Q: What surface of the target does the binder cover?

A: The target is the FMN phosphatase YigB, a HAD superfamily protein from Nonomuraea thailandensis. The binder, a 67-residue minibinder, lays its second and third helices over the end of a target helix and neighbouring loops bearing aspartates. Every structure and binding effect described here is computed, not measured.

Q: The target sequence is: MDYGGTLSAPNTHVDPVLGQRPVDPRAIIAVRELHDLDYALALSSNNRPGQDRSLALRQAGIEDMFDAVVTSEEVGVGKPAREFYRRVIATFGVPPDQVMSVGNNLTNDVVGALQYGFGGAVLIRHDGALRTGEVLPAGAVMITHIDELADLLRRSPWPLRP

The starting binder is: MSERTRELIEIFRRIAYRLKRERPDEEPAEIIFRAWREFRRAVRDVSFEELEEVSRRQYELLLRELR

Predicted starting complex, target first:
Amino acid sequence: MDYGGTLSAPNTHVDPVLGQRPVDPRAIIAVRELHDLDYALALSSNNRPGQDRSLALRQAGIEDMFDAVVTSEEVGVGKPAREFYRRVIATFGVPPDQVMSVGNNLTNDVVGALQYGFGGAVLIRHDGALRTGEVLPAGAVMITHIDELADLLRRSPWPLRP
Amino acid sequence: MSERTRELIEIFRRIAYRLKRERPDEEPAEIIFRAWREFRRAVRDVSFEELEEVSRRQYELLLRELR
């Protein structure tokens, strides 16, 4: 069985106690399914000071399913800076072409990741459509909800082997 | 190379060879990946620079050694 990583920013809704949006219940399901498929997971987040992403994952009961949490506050820069992607890749200990990026931001989670050398990207768009002027690059696919990701990977396991 | 990095490499390599003995039929890349995850859990307070250095020095080497 081939291994790979999935990088995503979970959906969030503002929570007064957290000072940020909590993890979406559909994202909790998706994370558990990916963990059950034996994928390594890293959270890749452009956060603001005071947004403790590890706390949000812990309160959702999924923190232990993530191998790493990498935030722009910790790195000092965020996506799409090359330094941010380099730090994410270092958590996996594999070449970047064995890592898949998942997120809802075309620039940060798809184009920037693929330009850095990630092996693939998944764009999440709830309405199933690109915005005017957007182009989905080669190496990317689009899904409508993060909980579709496990089924996608069952059909096309990641990473694909040479 | 710092003494700290040498110690981290030794820990990672020890885990990798143990996993190879336990799982002789798994592909080397899979063994390395499992070893890295166990290594990350076994060591605490390791900087990004240290993690990158260990991975950079060891990934290709172990890929060949564990065939």

Is p.Phe48Ile + p.Leu51Val + p.Tyr59Phe predicted to bind more strongly or more weakly than this start?

A: Much more weakly, with no reliable placement on the target. In the start, binder Phe48 rests on target Arg86, Arg87 and Ala90, while binder Leu51 grazes that alanine. Binder Tyr59 lies on target Val94 and Pro95 and hydrogen-bonds to target Gln98. Smaller side chains and a missing hydroxyl may loosen the third helix's hold.

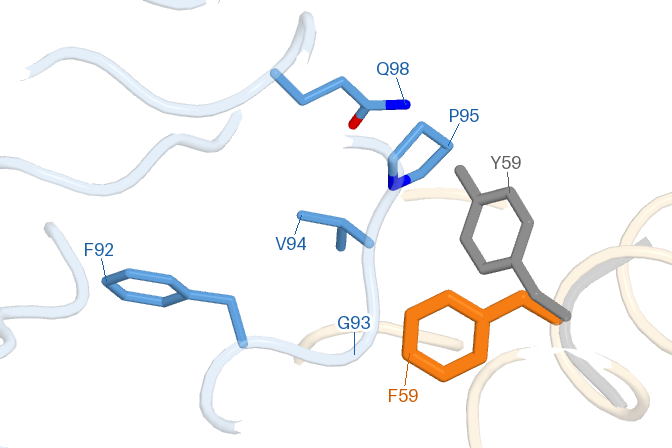
The p.Tyr59Phe change laid onto the earlier pose near target Val94, Pro95 and Gln98, with the old side chain gray, the new orange and target residues blue. The close-ups each come from a single predicted structure, whose polar contacts are dashed; some don't hold up in repeat predictions, and the text doesn't count them.

Q: Tell me if p.Arg34Trp + p.Trp36Ser + p.Glu52Tyr + p.Tyr59Leu compromises predicted binding.

A: Yes, severely, and no dependable pose emerges. The candidate removes two salt bridges, binder Arg34 to target Asp38 and binder Glu52 to target Arg86, along with the tyrosine. Serine is also probably too small to replace binder Trp36, which covers target Phe92 and Gly93 and bonds to target Thr91's backbone.

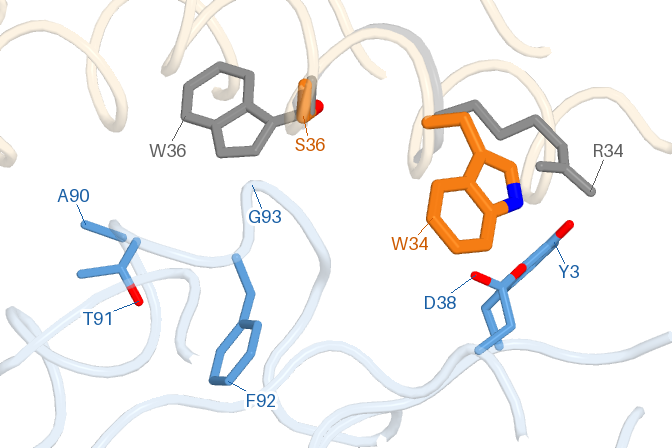
The p.Trp36Ser and p.Arg34Trp changes laid onto the earlier pose, with target Asp38, Thr91, Phe92 and Gly93.

Q: Is modelled binding impaired by p.Glu30Pro + p.Tyr59His?

A: Yes, and the pose is uncertain. Binder Glu30 touches target Met1 and Tyr3 in the start. Proline there may strain the second helix, while histidine offers less nonpolar surface than tyrosine.

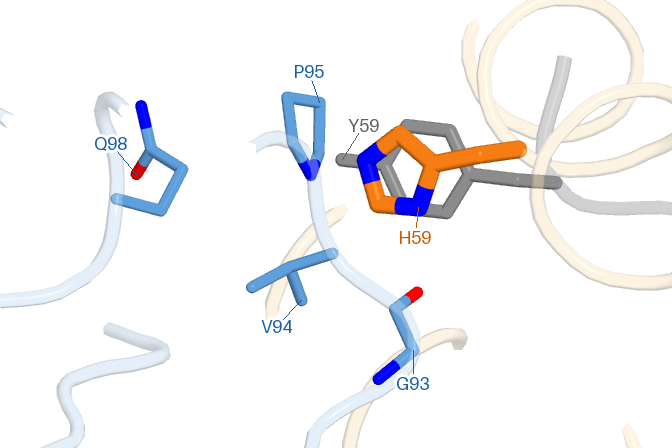
The p.Tyr59His change beside target Val94, Pro95 and Gln98.

Q: How does p.Ile11Glu + p.Tyr17Arg + p.Glu26Ala + p.Glu30Arg alter predicted recognition of the target?

A: Recognition worsens, leaving no trustworthy pose. Of these binder residues, only Glu30 steadily touches the target in the start, so contacts explain little. Charging the nonpolar position 11 might unsettle the binder's fold.

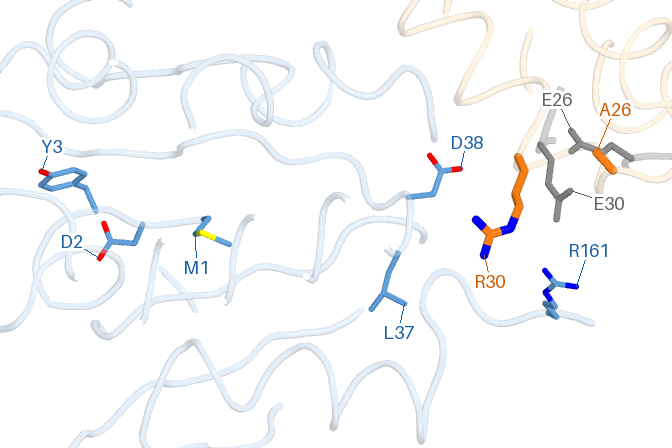
The p.Glu30Arg and p.Glu26Ala changes, with target Met1, Tyr3 and Asp38.

Q: Does p.Phe48Met + p.Glu52Lys sacrifice expected binding strength?

A: Yes, a great deal, and the binder finds no convincing position. Lysine puts a positive charge where glutamate pairs with target Arg86, so repulsion is plausible, though losing the neighbouring ring may contribute.

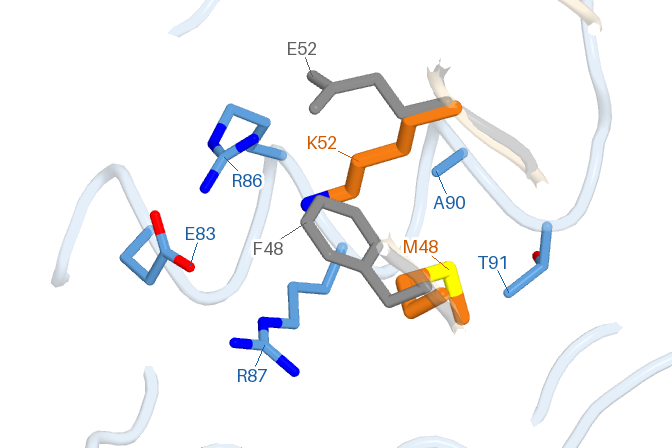
The p.Glu52Lys and p.Phe48Met changes laid onto the earlier pose near target Arg86, Arg87 and Ala90.

Q: Comment on whether p.Phe12Tyr + p.Glu30Gln + p.Phe33Lys favours or disfavours computed binding.

A: It strongly favours it, and becomes the running best. Where phenylalanine only packs on target Ala40, binder Lys33 keeps that contact and adds a salt bridge and a backbone hydrogen bond to target Asp38. Binder Gln30 leaves target Met1 and Tyr3 to bond with the same aspartate. Binder Tyr12 just brushes target Gly93, and binder Arg37 leaves target Ala40. Replacing an acid and a ring with hydrogen-bond donors probably suits this acidic loop, though no change is tested alone.

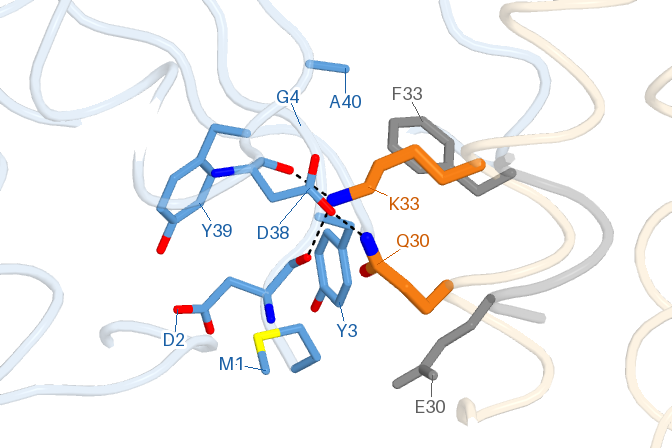
The p.Phe33Lys and p.Glu30Gln changes around target Asp38, Tyr39 and Ala40.

Q: Is p.Gln30His + p.Arg34Leu + p.Tyr59Phe a stronger or weaker predicted binder than the running best?

A: Far weaker. Binder His30 merely touches target Asp38, and binder Leu34 makes no lasting contact, so a hydrogen bond and a salt bridge go. The pose moves, and binder Arg37 loses that aspartate too. Binder Phe59 adds contact with target Gln98 and Leu160, apparently too little to compensate.

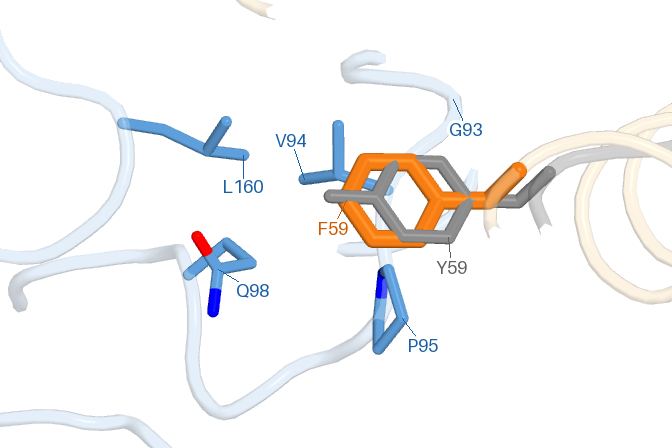
The p.Tyr59Phe change among target Val94, Pro95, Gln98 and Leu160.

Q: Tell me if p.Phe48Lys + p.Leu51Gln + p.Tyr59Met compromises modelled binding.

A: Yes, it does. Binder Lys48 trades packing on target Arg87 for a salt bridge with target Glu74, binder Gln51 loses target Ala90, and binder Met59 keeps the tyrosine's partners. As the binder slides, its Lys33 pairs with target Asp2 instead of Asp38, and its Trp36 and Arg40 stop packing on target Thr91. The new bridges seem a poor exchange.

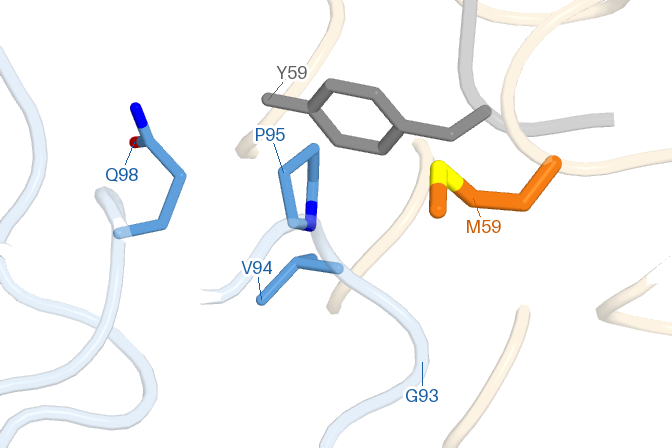
The p.Tyr59Met change beside target Val94 and Pro95.

Q: Is predicted binding impaired by p.Lys33Ile + p.Trp36Gln + p.Glu52Tyr?

A: Yes, heavily, with no credible pose. The candidate gives up three likely anchors: the lysine bridging to target Asp38, the ring over target Thr91 to Gly93, and the acid facing target Arg86.

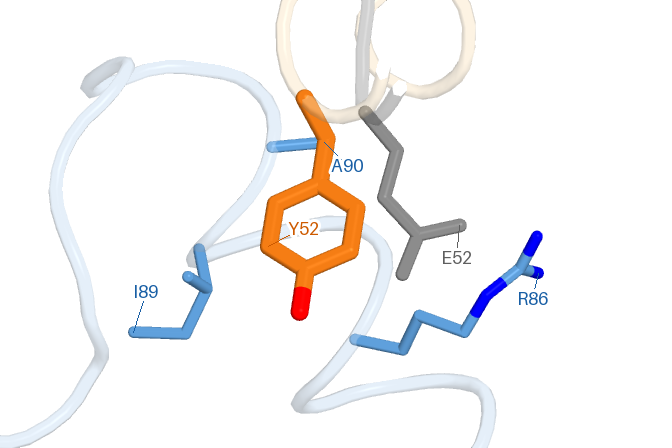
The p.Glu52Tyr change laid onto the earlier pose near target Arg86, Ile89 and Ala90.

Q: How does p.Arg34His + p.Phe48Val alter computed recognition?

A: Recognition improves, making this the running best. Binder Val48 touches target Arg86 as well as Arg87. Binder Glu49 now bridges to target Arg86, binder Leu51 settles on target Ala90, and binder Trp36 gains a bond to that alanine's backbone while ceasing to pack on target Thr91. Binder positions 34 and 37 both lose their bridges to target Asp38, which appear dispensable here. Valine may let the helix seat better, but size alone is no explanation, since the isoleucine candidate fares poorly.

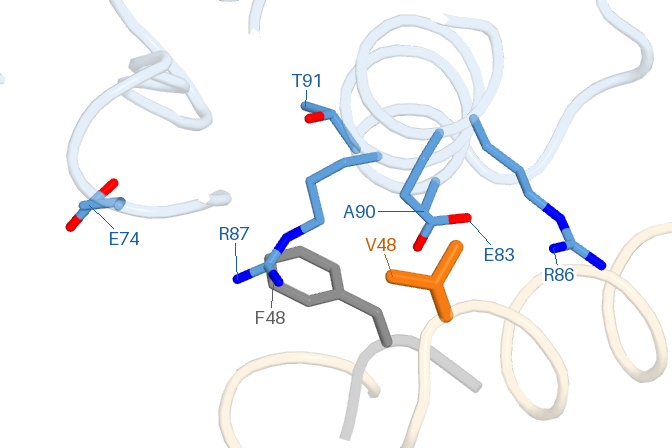
The p.Phe48Val change near target Arg86, Arg87 and Ala90.

Q: Does p.Ile32Met + p.Arg40Glu sacrifice predicted strength?

A: Yes, drastically, and the placement is unreliable. In the running best, binder Ile32 only skims target Gly93, and binder Arg40 lies on target Thr91. Glutamate may be unwelcome near the target's backbone carbonyls and aspartates, or methionine may disturb the binder's packing.

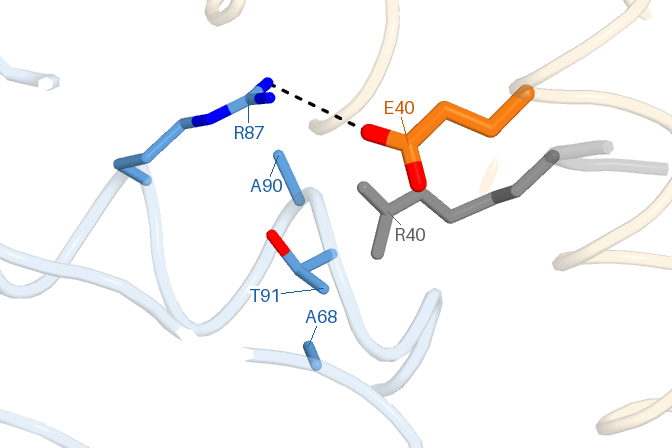
The p.Arg40Glu change near target Ala68, Arg87 and Thr91.

Q: Comment on whether p.Glu49Asp + p.Ser55Arg favours or disfavours expected binding.

A: It favours it, and both changes carry forward. The shorter binder Asp49 keeps the bridge to target Arg86 without glutamate's close approach to target Glu83, probably easing repulsion. Binder Arg55 gives up serine's backbone bonds to target Gly93 and Val94, but stretches across both and onto target Pro95. Binder Lys33 also packs on target Asp38, and binder His34 hydrogen-bonds to it.

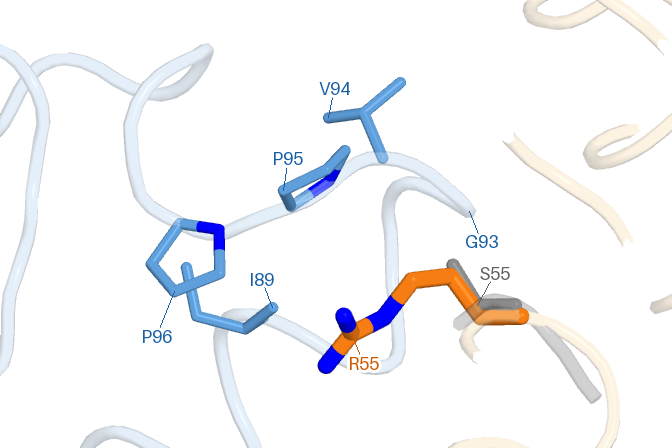
The p.Ser55Arg change along target Gly93, Val94 and Pro95.

Q: Is p.Val43Thr + p.Arg55Asn + p.Tyr59Asn + p.Leu61Ala stronger or weaker in the predictions?

A: Much weaker, without a settled pose. Two short, polar asparagines probably cannot cover target Val94 and Pro95 as arginine and tyrosine do. Binder Val43 and Leu61 have no steady target contact, but may support the fold.

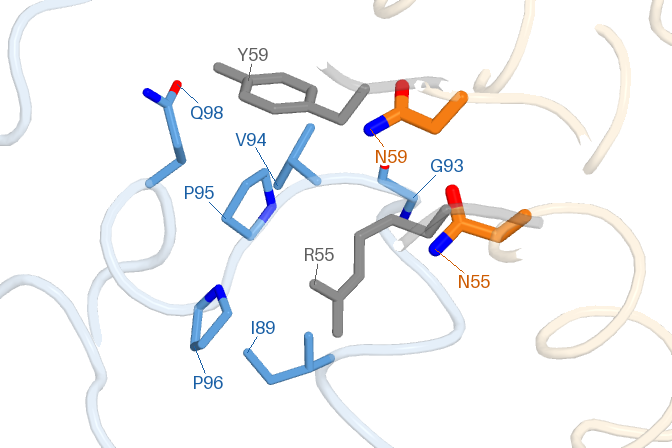
The p.Arg55Asn and p.Tyr59Asn changes near target Gly93, Val94 and Pro95.

Q: Tell me if p.Glu10Arg + p.Glu26Ala + p.Ala29Arg + p.Val46Pro compromises predicted binding.

A: It doesn't; it strengthens it, giving a new running best. Binder Arg29 hydrogen-bonds to target Gln98, which alanine cannot do with its side chain. The other three positions make no regular contact before or after, though they could contribute through overall charge or loop stiffness.

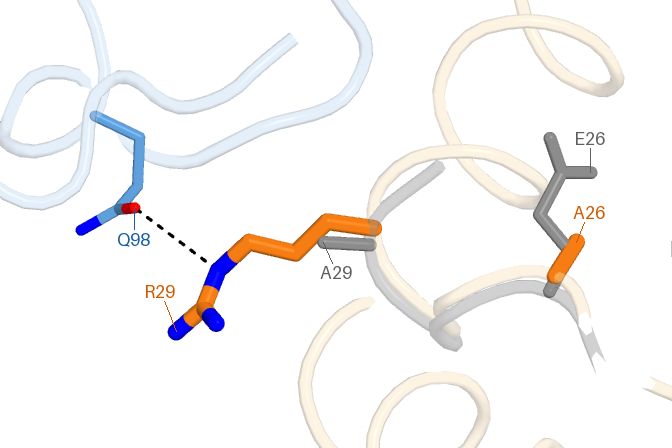
The p.Ala29Arg and p.Glu26Ala changes, with target Gln98.

Q: Is computed binding impaired by p.Arg37Leu + p.Leu51Asn + p.Arg55Gln?

A: Yes, greatly, and no firm pose remains. Leucine cannot keep binder Arg37's salt bridge to target Asp67. Asparagine probably suits target Ala90 less than leucine, and glutamine has less reach than arginine along the target's Gly93 to Pro95 loop.

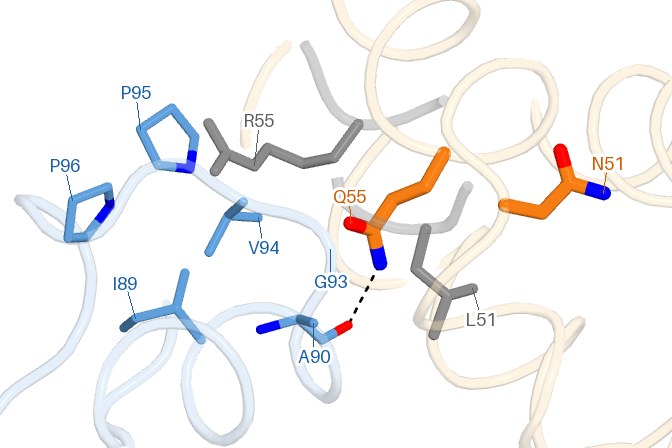
The p.Arg55Gln and p.Leu51Asn changes near target Ala90, Gly93, Val94 and Pro95.

Q: How does p.Tyr12Phe + p.Arg40Gln + p.Tyr59Leu alter modelled recognition?

A: Recognition worsens sharply, and the binder repositions. Binder Phe12 loses the faint touch on target Gly93. Binder Gln40 bonds to the backbone of target Thr91, whereas arginine reaches that of target Asp67. Binder Leu59 still lies on target Val94 and Pro95. These modest differences don't fully explain the drop.

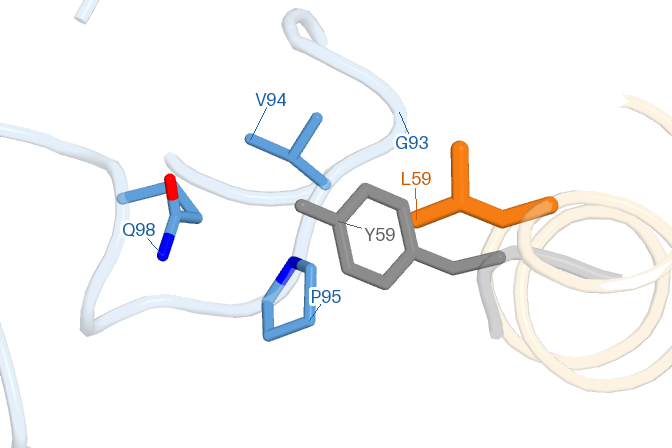
The p.Tyr59Leu change beside target Val94 and Pro95.

Q: Which design comes out best overall?

A: The one completed by p.Glu10Arg + p.Glu26Ala + p.Ala29Arg + p.Val46Pro. It has a confident modelled interface and is predicted to bind far better than the start.

Its sequence is: MSERTRELIRIYRRIAYRLKRERPDAEPRQIIKHAWREFRRAVRDPSVDELEEVRRRQYELLLRELR

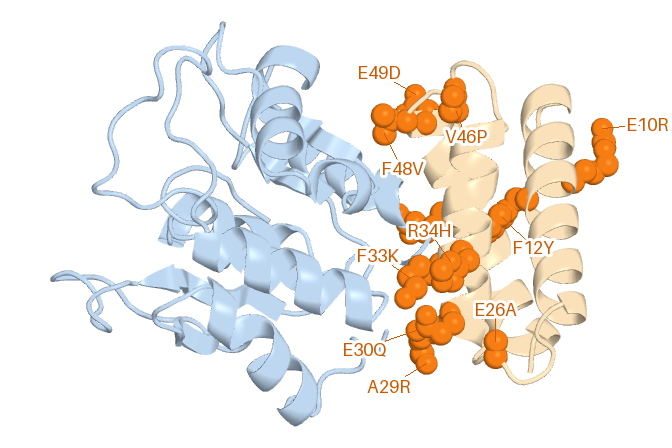
The whole final complex, with the target pale blue, the binder pale orange and side chains that differ from the start as orange spheres.

Q: What does this target want from a binder?

A: The predictions favour hydrogen-bond donors, mostly positive, on the binder's second helix: Lys33 and His34 for target Asp38, Arg37 and Arg40 for target Asp67, and Arg29 for target Gln98. Binder Trp36 supplies a broad ring that also bonds to the target backbone at Ala90 and Thr91.

On the binder's third helix, they favour the acids Asp49 and Glu52 facing target Arg86, nonpolar Val48 and Leu51 against the target helix, and large Arg55 and Tyr59 over target Val94 and Pro95.

They disfavour reversing the charge at binder position 40 or 52, shrinking binder Trp36, making binder position 51 polar, and replacing binder Tyr59. Every candidate carries several changes, so these preferences are inferred from combinations.